# Editing a minibinder against a VOC family protein

The target was a VOC family protein from Actinomycetes.

Target sequence: MTVERINHVVLWVSDVNRSADFYCSVLGLSVIERHGDEKAFLRSPVSPNHHDLGLFRAARAEGAVPGAPGMYHTAWQCDALTDLVGIRERLIAADAFLGGTDHGATKSLYAKDPDGLEFEVMWLTPKETWVEGRQPLGPLDLEGELRRADNGCGDGAR

Starting binder sequence: GKPNFSFYNEKEVDFLAERIFPEYLPYAKEDPEYRESMIKTVKNVIEYAEEKGYKKAAKRFKELLEKIENL

A model of the two together, with the target as the first chain:
């Protein structure tokens, strides 16, 4: 017996409506249920889940101490490399973008939400392109990755 | 690659130096080939940052390079 996948995440946030507006704006989620200022539940328009993200109002104002046990970040997967272009623009416009990183098998955007909670938006490269061992680390070159995808197959960047 | 990384701004370069590359220093310490690849990448980022006038980011990456070279 085993689990199939992570289904959803719930975050403690200082302002539920502010965070809901943020995640809807930068990730394209929709609020599917809201309970005043206390809770919101969000879903991606392409998700098969009832909800992907819960936002619950934190009882305390203090955040976690950096480096203490807790959640390091969440990661959100896109279906196509081109989705990262639009999301990067939204993150920049929201003053939330931290930077892009190439982890080899994943091409990643890093960001912080209104409470400073870090999250990653990534595209998983096709499994047949993965290599064994440690993946080279570098800055994300989105334009270069898009050119490479066009030269390789014409419609490989989906 | 080439020293044209198309960073959005200097803060993105700072993020790589402060948040991303340091987490991979243990790999660079135990694996000489990985260390050399990281050194090459970091040197290219320094060249790019200097060409763009990103003086603070270039300084931070130079400090990172020194750490990597002393592993």
């Amino acid at each position: 017996m085993t689990v199939e996948r992570i289904n959803h995440v719930v975050l403690w946030v200082s302002d539920v409506n502010r965070s809901a507006d943020f995640y809807c704006s930068v990730l394209g989620l929709s609020v599917i249920e809201r309970h005043g200022d206390e809770k919101a539940f969000l879903r991606s328009p392409v998700s098969p889940n009832h909800h992907d993200l819960g936002l619950f109002r934190a009882a305390r104002a203090e955040g976690a101490v950096p480096g203490a046990p807790g959640m390091y970040h969440t990661a959100w997967q896109c279906d196509a490399l081109t989705d990262l272009v639009g999301i990067r623009e939204r993150l920049i416009a929201a003053d939330a973008f931290l930077g892009g990183t190439d982890h080899g098998a994943t091409k990643s955007l890093y960001a912080k939400d209104p409470d400073g909670l870090e999250f990653e938006v990534m595209w998983l490269t096709p499994k047949e392109t993965w290599v064994e061992g440690r993946q080279p680390l570098g800055p994300l070159d989105l334009e270069g990755e898009l050119r490479r995808a066009d030269n390789g197959c014409g419609d490989g960047a989906r | 690659g080439k020293p044209n990384f198309s960073f959005y701004n200097e803060k993105e370069v700072d993020f790589l130096a402060e948040r991303i590359f340091p987490e991979y220093l243990p790999y660079a310490k135990e694996d000489p080939e990985y260390r050399e690849s990281m050194i090459k990448t970091v040197k290219n980022v320094i060249e790019y940052a200097e060409e763009k006038g990103y003086k603070k980011a270039a300084k931070r990456f130079k400090e990172l390079l020194e750490k990597i070279e002393n592993l």

Nothing was measured experimentally; all structures and binding effects are computational predictions.

## The N-terminal loop and the two helices

Step 1. Following F5→Y + Y8→Q + D31→E + T41→V, the target was predicted to be bound better than by the starting design. In the binder's N-terminal loop, Y5 still lay against target P139 and Q8 against target I92, while the backbone of S6 gained a hydrogen bond to target R88. In the loop between the helices, the longer E31 kept the salt bridge to target R134 and also packed against it. V41, in helix 2, only grazed the target. No edit could be credited alone, and together they formed the baseline.

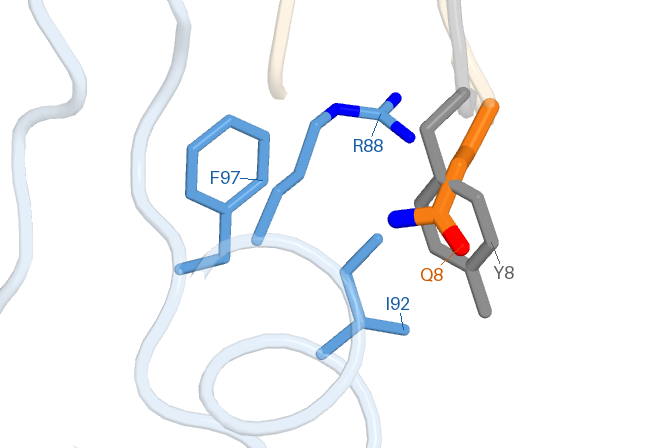
Y8→Q near target R88, I92 and F97, with the old side chain gray, the new one orange and target residues blue. In every panel, a dashed line is a polar contact in that particular model; the text follows the consensus of the predictions, so the two can differ.

Step 2. The E12→D + Y24→M + E31→D + M38→Q variant seemed, in the model, to bind far less strongly than the baseline. In helix 1, the shorter D12 lost the salt bridge to target R88, and M24 gave up the tyrosine's contacts with target H103 and L137. D31 let go of target R134. A new hydrogen bond from Q38 to the backbone of target L137 apparently could not compensate, and the baseline stood.

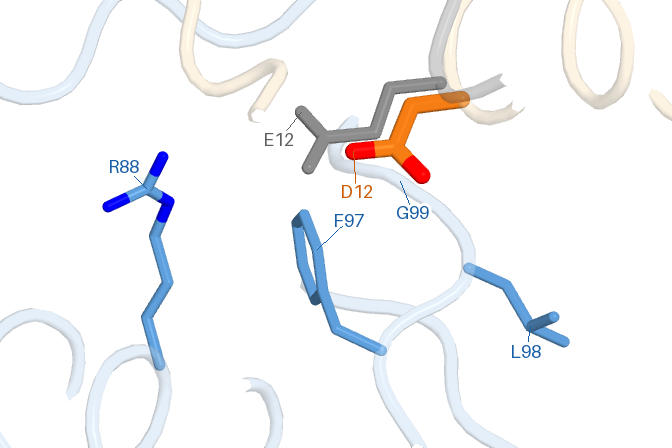
E12→D near target R88, F97, L98 and G99.

Step 3. Were F7→I + I20→V + M38→V adopted, the target was expected to be held about as tightly as by the baseline. I7 barely reached target P139, on which the phenylalanine had rested. V20, in helix 1, kept target T101 and L137 but lost Y110, and position 38 remained without a steady contact. The smaller side chains seemed tolerated but were not carried forward.

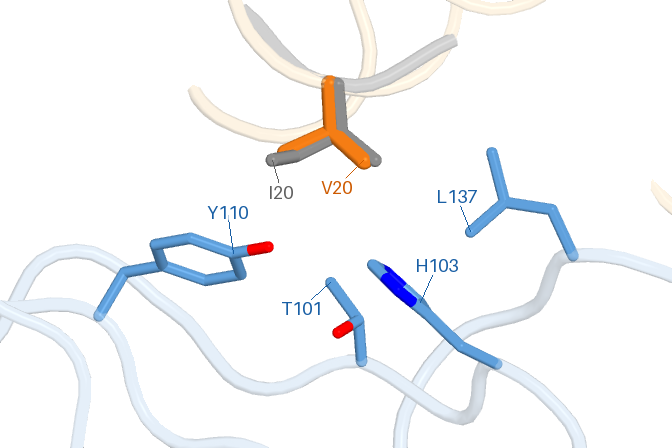
I20→V near target T101, H103, Y110 and L137.

Step 4. With F7→I + F21→E + M38→V in place, predicted binding was stronger than for the baseline. E21, in helix 1, gave up the phenylalanine's contact with target L137, while binder S6 settled against target L140 and L142, and binder L16 against target G138. Comparison with step 3 pointed toward F21→E, although that variant also differed at position 20. A slight reseating of the binder may have mattered more than any contact of the new side chains. This became the baseline.

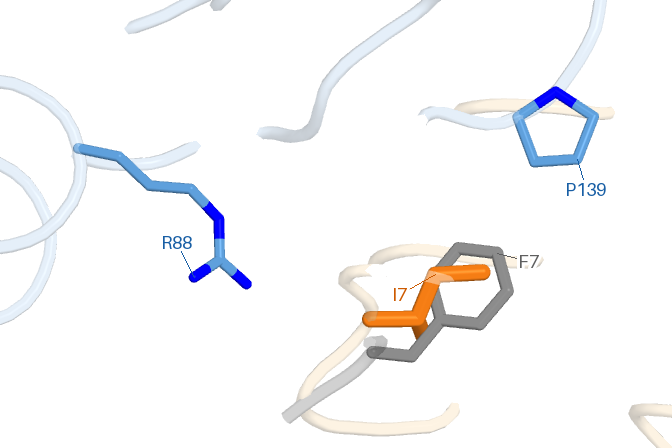
F7→I near target R88 and P139.

Step 5. Following F15→Y + E31→D + S37→E + I39→E, the target was predicted to be bound far worse than by the baseline. In helix 1, F15 had covered target strand residues L98, G99 and Y110. The tyrosine hydrogen-bonded to target E118 but left G99. D31 lost target R134, and the new helix 2 glutamates offered almost no contact. Binder S6 also slipped off target L140 and L142. The edits were discarded.

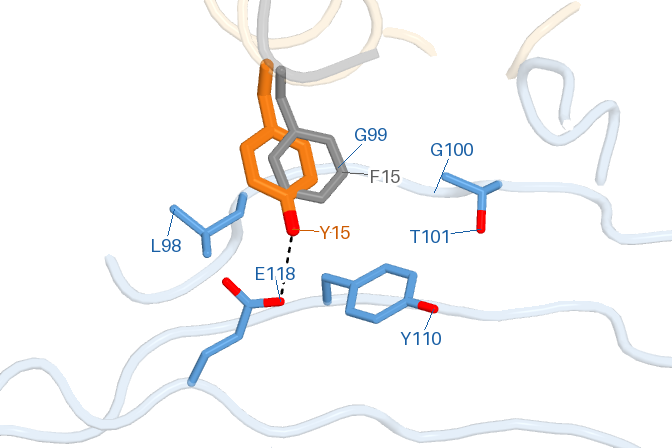
F15→Y near target L98, G99, Y110 and E118.

## Along the target's 134–142 segment

Step 6. The Q8→V + V41→E + V45→I variant appeared, by prediction, to bind far less strongly than the baseline. V8 scarcely reached target I92. In helix 2, I45 kept target P139, while E41 shifted from target P136 to P139. A carboxylate against a proline ring has no charged partner to repay the loss of water, which may have contributed. Binder S6 again lost its packing, and the baseline was retained.

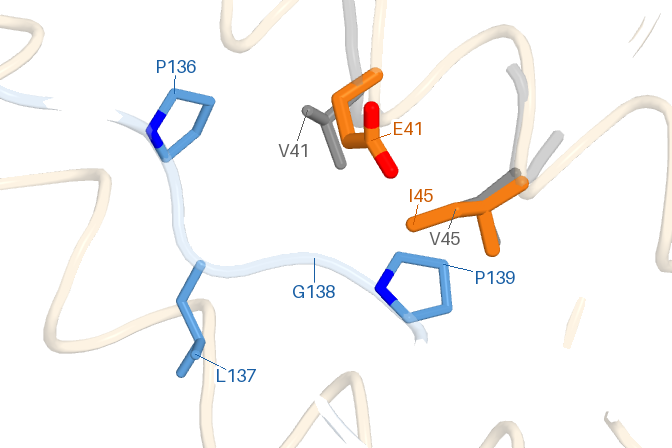
V41→E + V45→I near target P136, L137, G138 and P139.

Step 7. Were S6→E + Y34→L + V41→L adopted, the target was expected to be held far more weakly. S6 had hydrogen-bonded to target R88 and to the backbone of L140 and L142, whereas E6 made no lasting contact. In helix 2, L34 kept target R134 but lost Q135 and P136, and L41 moved from P136 to L137. The whole binder shifted, plausibly because both its loop and helix 2 had lost their fit. None of the edits was kept.

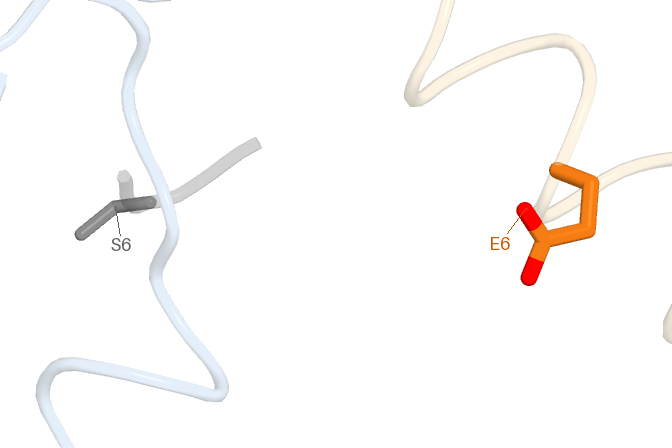
S6→E, with the old binder laid onto the new pose and no target residue close enough to be drawn.

Step 8. With S6→N + Q8→K + L16→P + V41→R in place, predicted binding was far weaker than for the baseline. N6 replaced the serine's network with a backbone hydrogen bond to target D141, and K8 left target I92. P16 still touched target G138 and P139, but proline lacks an amide hydrogen and may have strained helix 1. R41 hydrogen-bonded to the backbone of target P136, evidently without making up the loss. The baseline stayed.

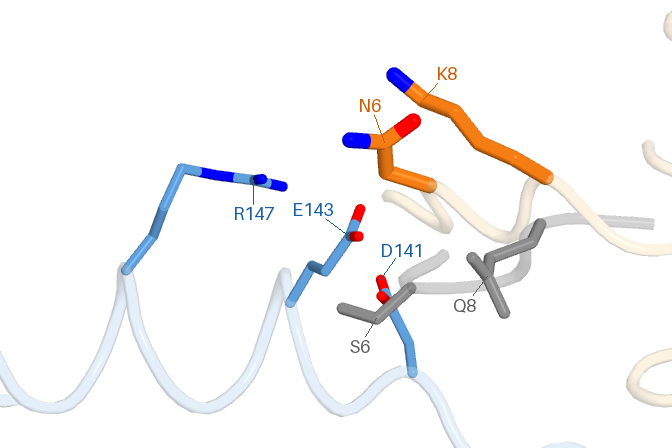
S6→N + Q8→K near target D141, E143 and R147, with the old binder laid onto the new pose.

Step 9. Following S6→T + I20→V, the target was predicted to be bound better than by the baseline. T6 preserved the hydrogen bonds to the backbone of target L140 and L142, packed against both, and now also packed against target R88. Threonine retains serine's hydroxyl and adds a methyl group, which probably suited this partly nonpolar site. V20 touched target L137 as isoleucine had. The contacts suggested T6 as the source of the gain, though it was not tested alone. Both edits entered the baseline.

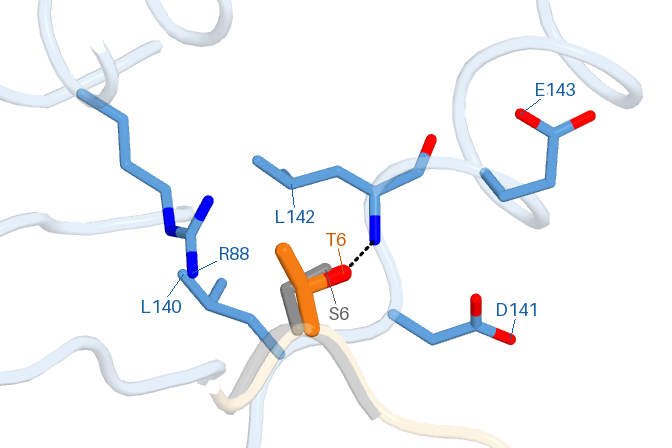
S6→T near target R88, L140, D141, L142 and E143.

## Helix 1 and the flanking loops

Step 10. The Y5→F + I7→F + R19→K variant seemed, in the model, to bind far less strongly than the baseline. Both phenylalanines rested on target P139. K19, in helix 1, kept the salt bridge to target E118 and added contacts with target Y72, T101 and Y110. Elsewhere, binder T6 lost its packing on target L140, and binder E23 on target L137. These changes did not clearly explain so large a drop, and the edits were set aside.

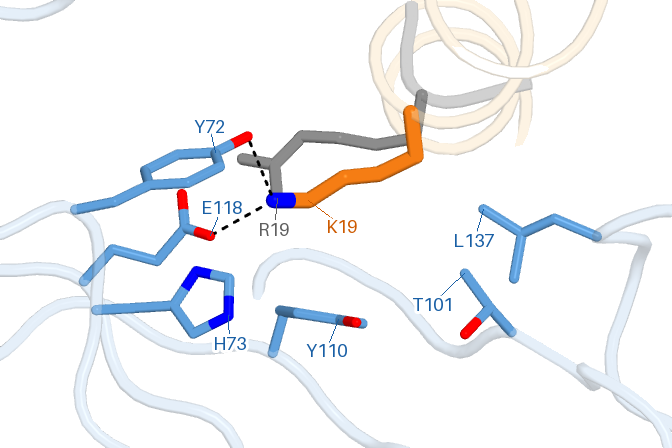
R19→K near target Y72, T101, Y110 and E118.

Step 11. Were T6→S + F15→Y + R19→H + S37→E adopted, the target was expected to be held far more weakly. S6 retained the hydrogen bonds to the target backbone but lost threonine's packing. Y15 again traded target G99 for E118, while H19, shorter than arginine and mostly uncharged, lost the salt bridge to that glutamate. E37 stayed on target P136. The baseline was unchanged.

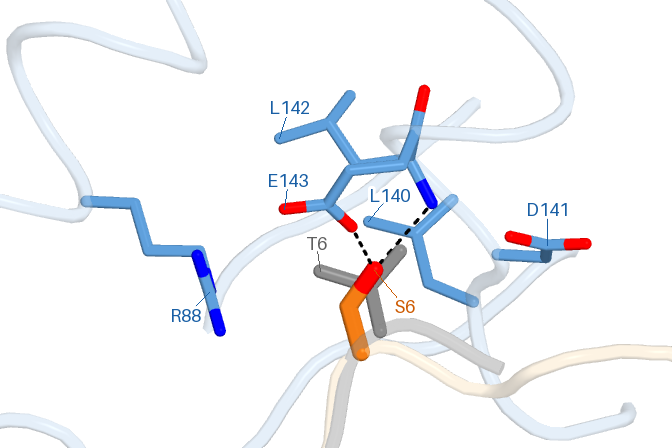
T6→S near target R88, L140, D141, L142 and E143.

Step 12. With T6→S + E31→D + Y34→F in place, predicted binding was far weaker than for the baseline. S6 was left with a backbone hydrogen bond to target R88, and D31 lost target R134. Aspartate had formed that salt bridge in the starting design, so its reach was probably marginal. F34 preserved the tyrosine's packing on target R134 and P136, making it the least likely cause. The variant was dropped.

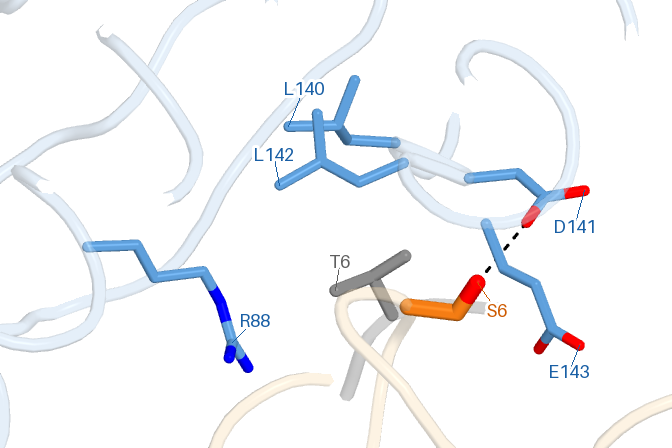
T6→S beside target R88, L140, L142 and E143.

Step 13. Following T6→S + F15→M + R19→N, the target was predicted to be bound far worse than by the baseline. The model could not place the binder reliably, so no new contacts could be read. The edits removed the methyl group at position 6, the ring over the target's strands and the charge facing target E118, perhaps too much at once. They were not kept.

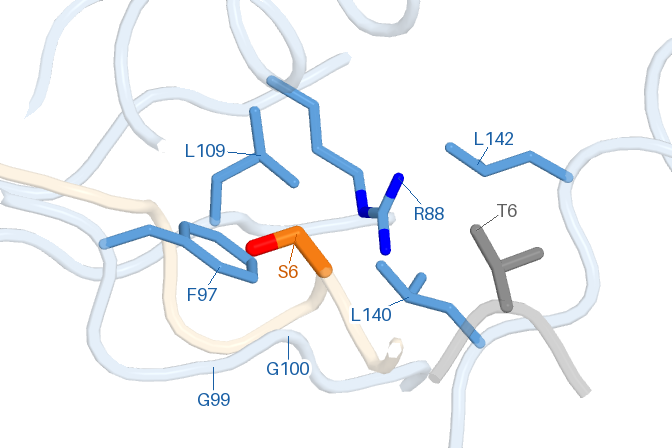
T6→S near target R88, L140 and L142, with the variant laid onto the earlier design's pose.

Step 14. The I7→D + E12→D + L16→I + E31→D variant appeared, by prediction, to bind far less strongly than the baseline, which was retained. Its position on the target was uncertain. In the baseline, E12 had touched target F97, L16 had covered G138 and P139, and E31 had paired with R134. Shorter acids and a β-branched residue may have fitted these sites poorly.

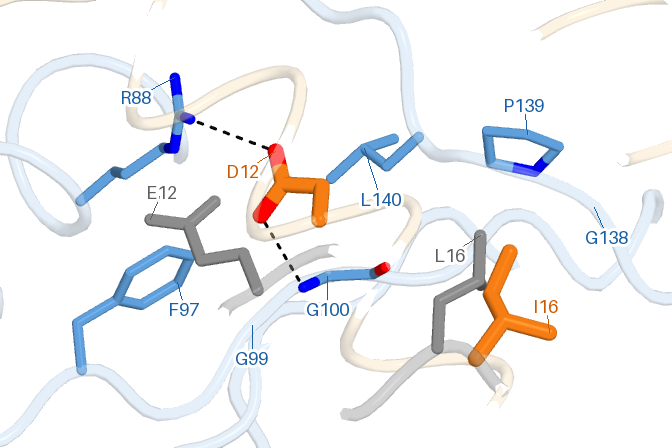
L16→I + E12→D near target R88, F97, G138 and P139.

Step 15. Were N4→V + R19→W + E31→Q adopted, the target was expected to be held far more weakly. Again no dependable binding arrangement emerged. N4 had only brushed target D141, but the other edits neutralized the binder's partners for target E118 and R134. Losing those salt bridges was a plausible cause, as was tryptophan's bulk. The baseline stood.

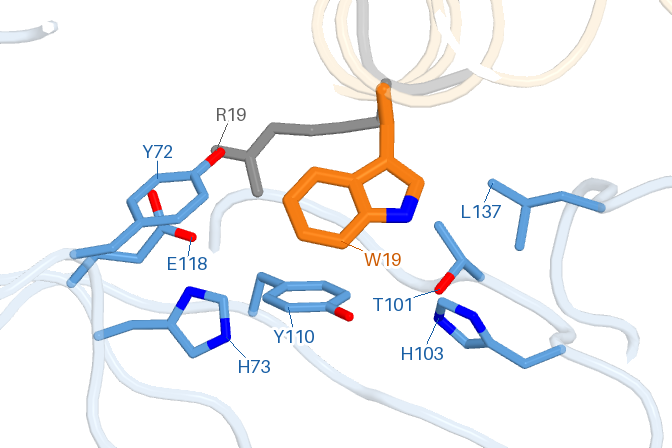
R19→W near target Y72, H103, Y110 and E118.

Step 16. With E12→K + L16→P + E31→L + S37→A in place, predicted binding was far weaker than for the baseline. The binder took up a different position, in which K12, P16 and L31 made no steady contacts and A37 met target P139 instead of P136. Charge reversal near target R88, a proline in helix 1 and loss of the R134 salt bridge could each have contributed. The edits were discarded.

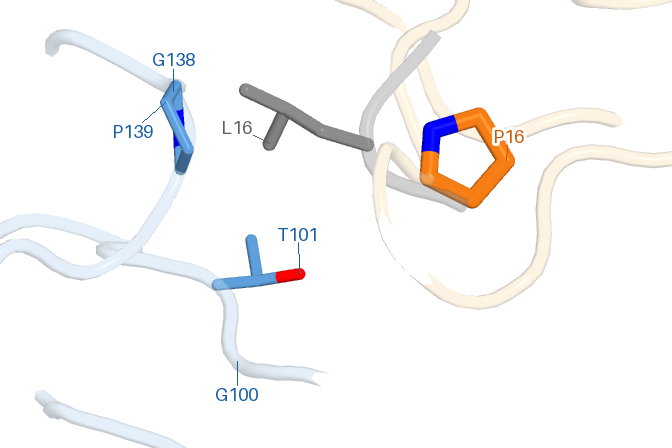
L16→P near target G100, T101, G138 and P139.

Step 17. Following F15→Y + Y27→F, the target was predicted to be bound far worse than by the baseline, which was kept. F27, in the loop between the helices, still lay against target R134. Y15 once more hydrogen-bonded to target E118 and lost G99, and binder T6 lost its packing on target L140. Every variant with Y15 had fared poorly, suggesting that the hydroxyl drew the ring off its seat, although the edit was never isolated.

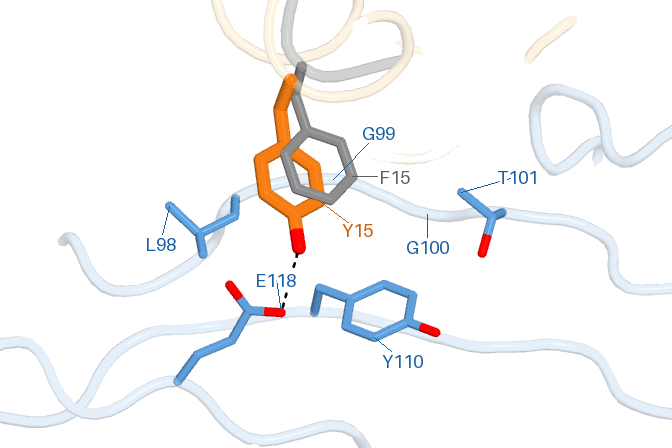
F15→Y beside target L98, G99, Y110 and E118.

## The interface as a whole

The best design came from step 9. It had a confidently modelled interface and was predicted to bind far better than the starting design.

Final binder sequence: GKPNYTIQNEKEVDFLAERVEPEYLPYAKEEPEYRESVIKVVKNVIEYAEEKGYKKAAKRFKELLEKIENL

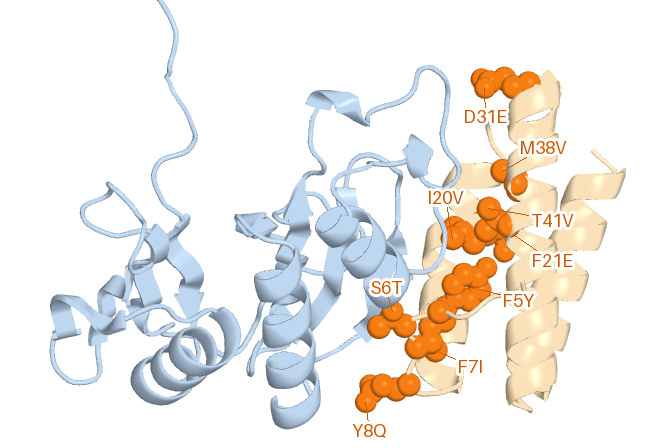
The final complex, with the target pale blue, the binder pale orange and side chains that differ from the start as orange spheres.

The predictions favored a binder that followed the target's 134–142 segment closely. At binder position 6, they favored threonine, small enough to hydrogen-bond to the target backbone while packing against R88, L140 and L142. Binder Y5, L16 and V45 covered target P139, V20 and Y24 met L137, and Y34, S37 and V41 surrounded P136. Phenylalanine at position 15 suited the target's strands, while long charged side chains, R19 and E31, paired with target E118 and R134.

Because edits came in groups, the cautions are inferences. The predictions disfavored variants with glutamate or asparagine at binder position 6, tyrosine at 15, proline at 16, charge at 41, or replacements for R19 and E31. Added hydrogen bonds repeatedly accompanied weaker predicted binding when existing packing or salt bridges were lost.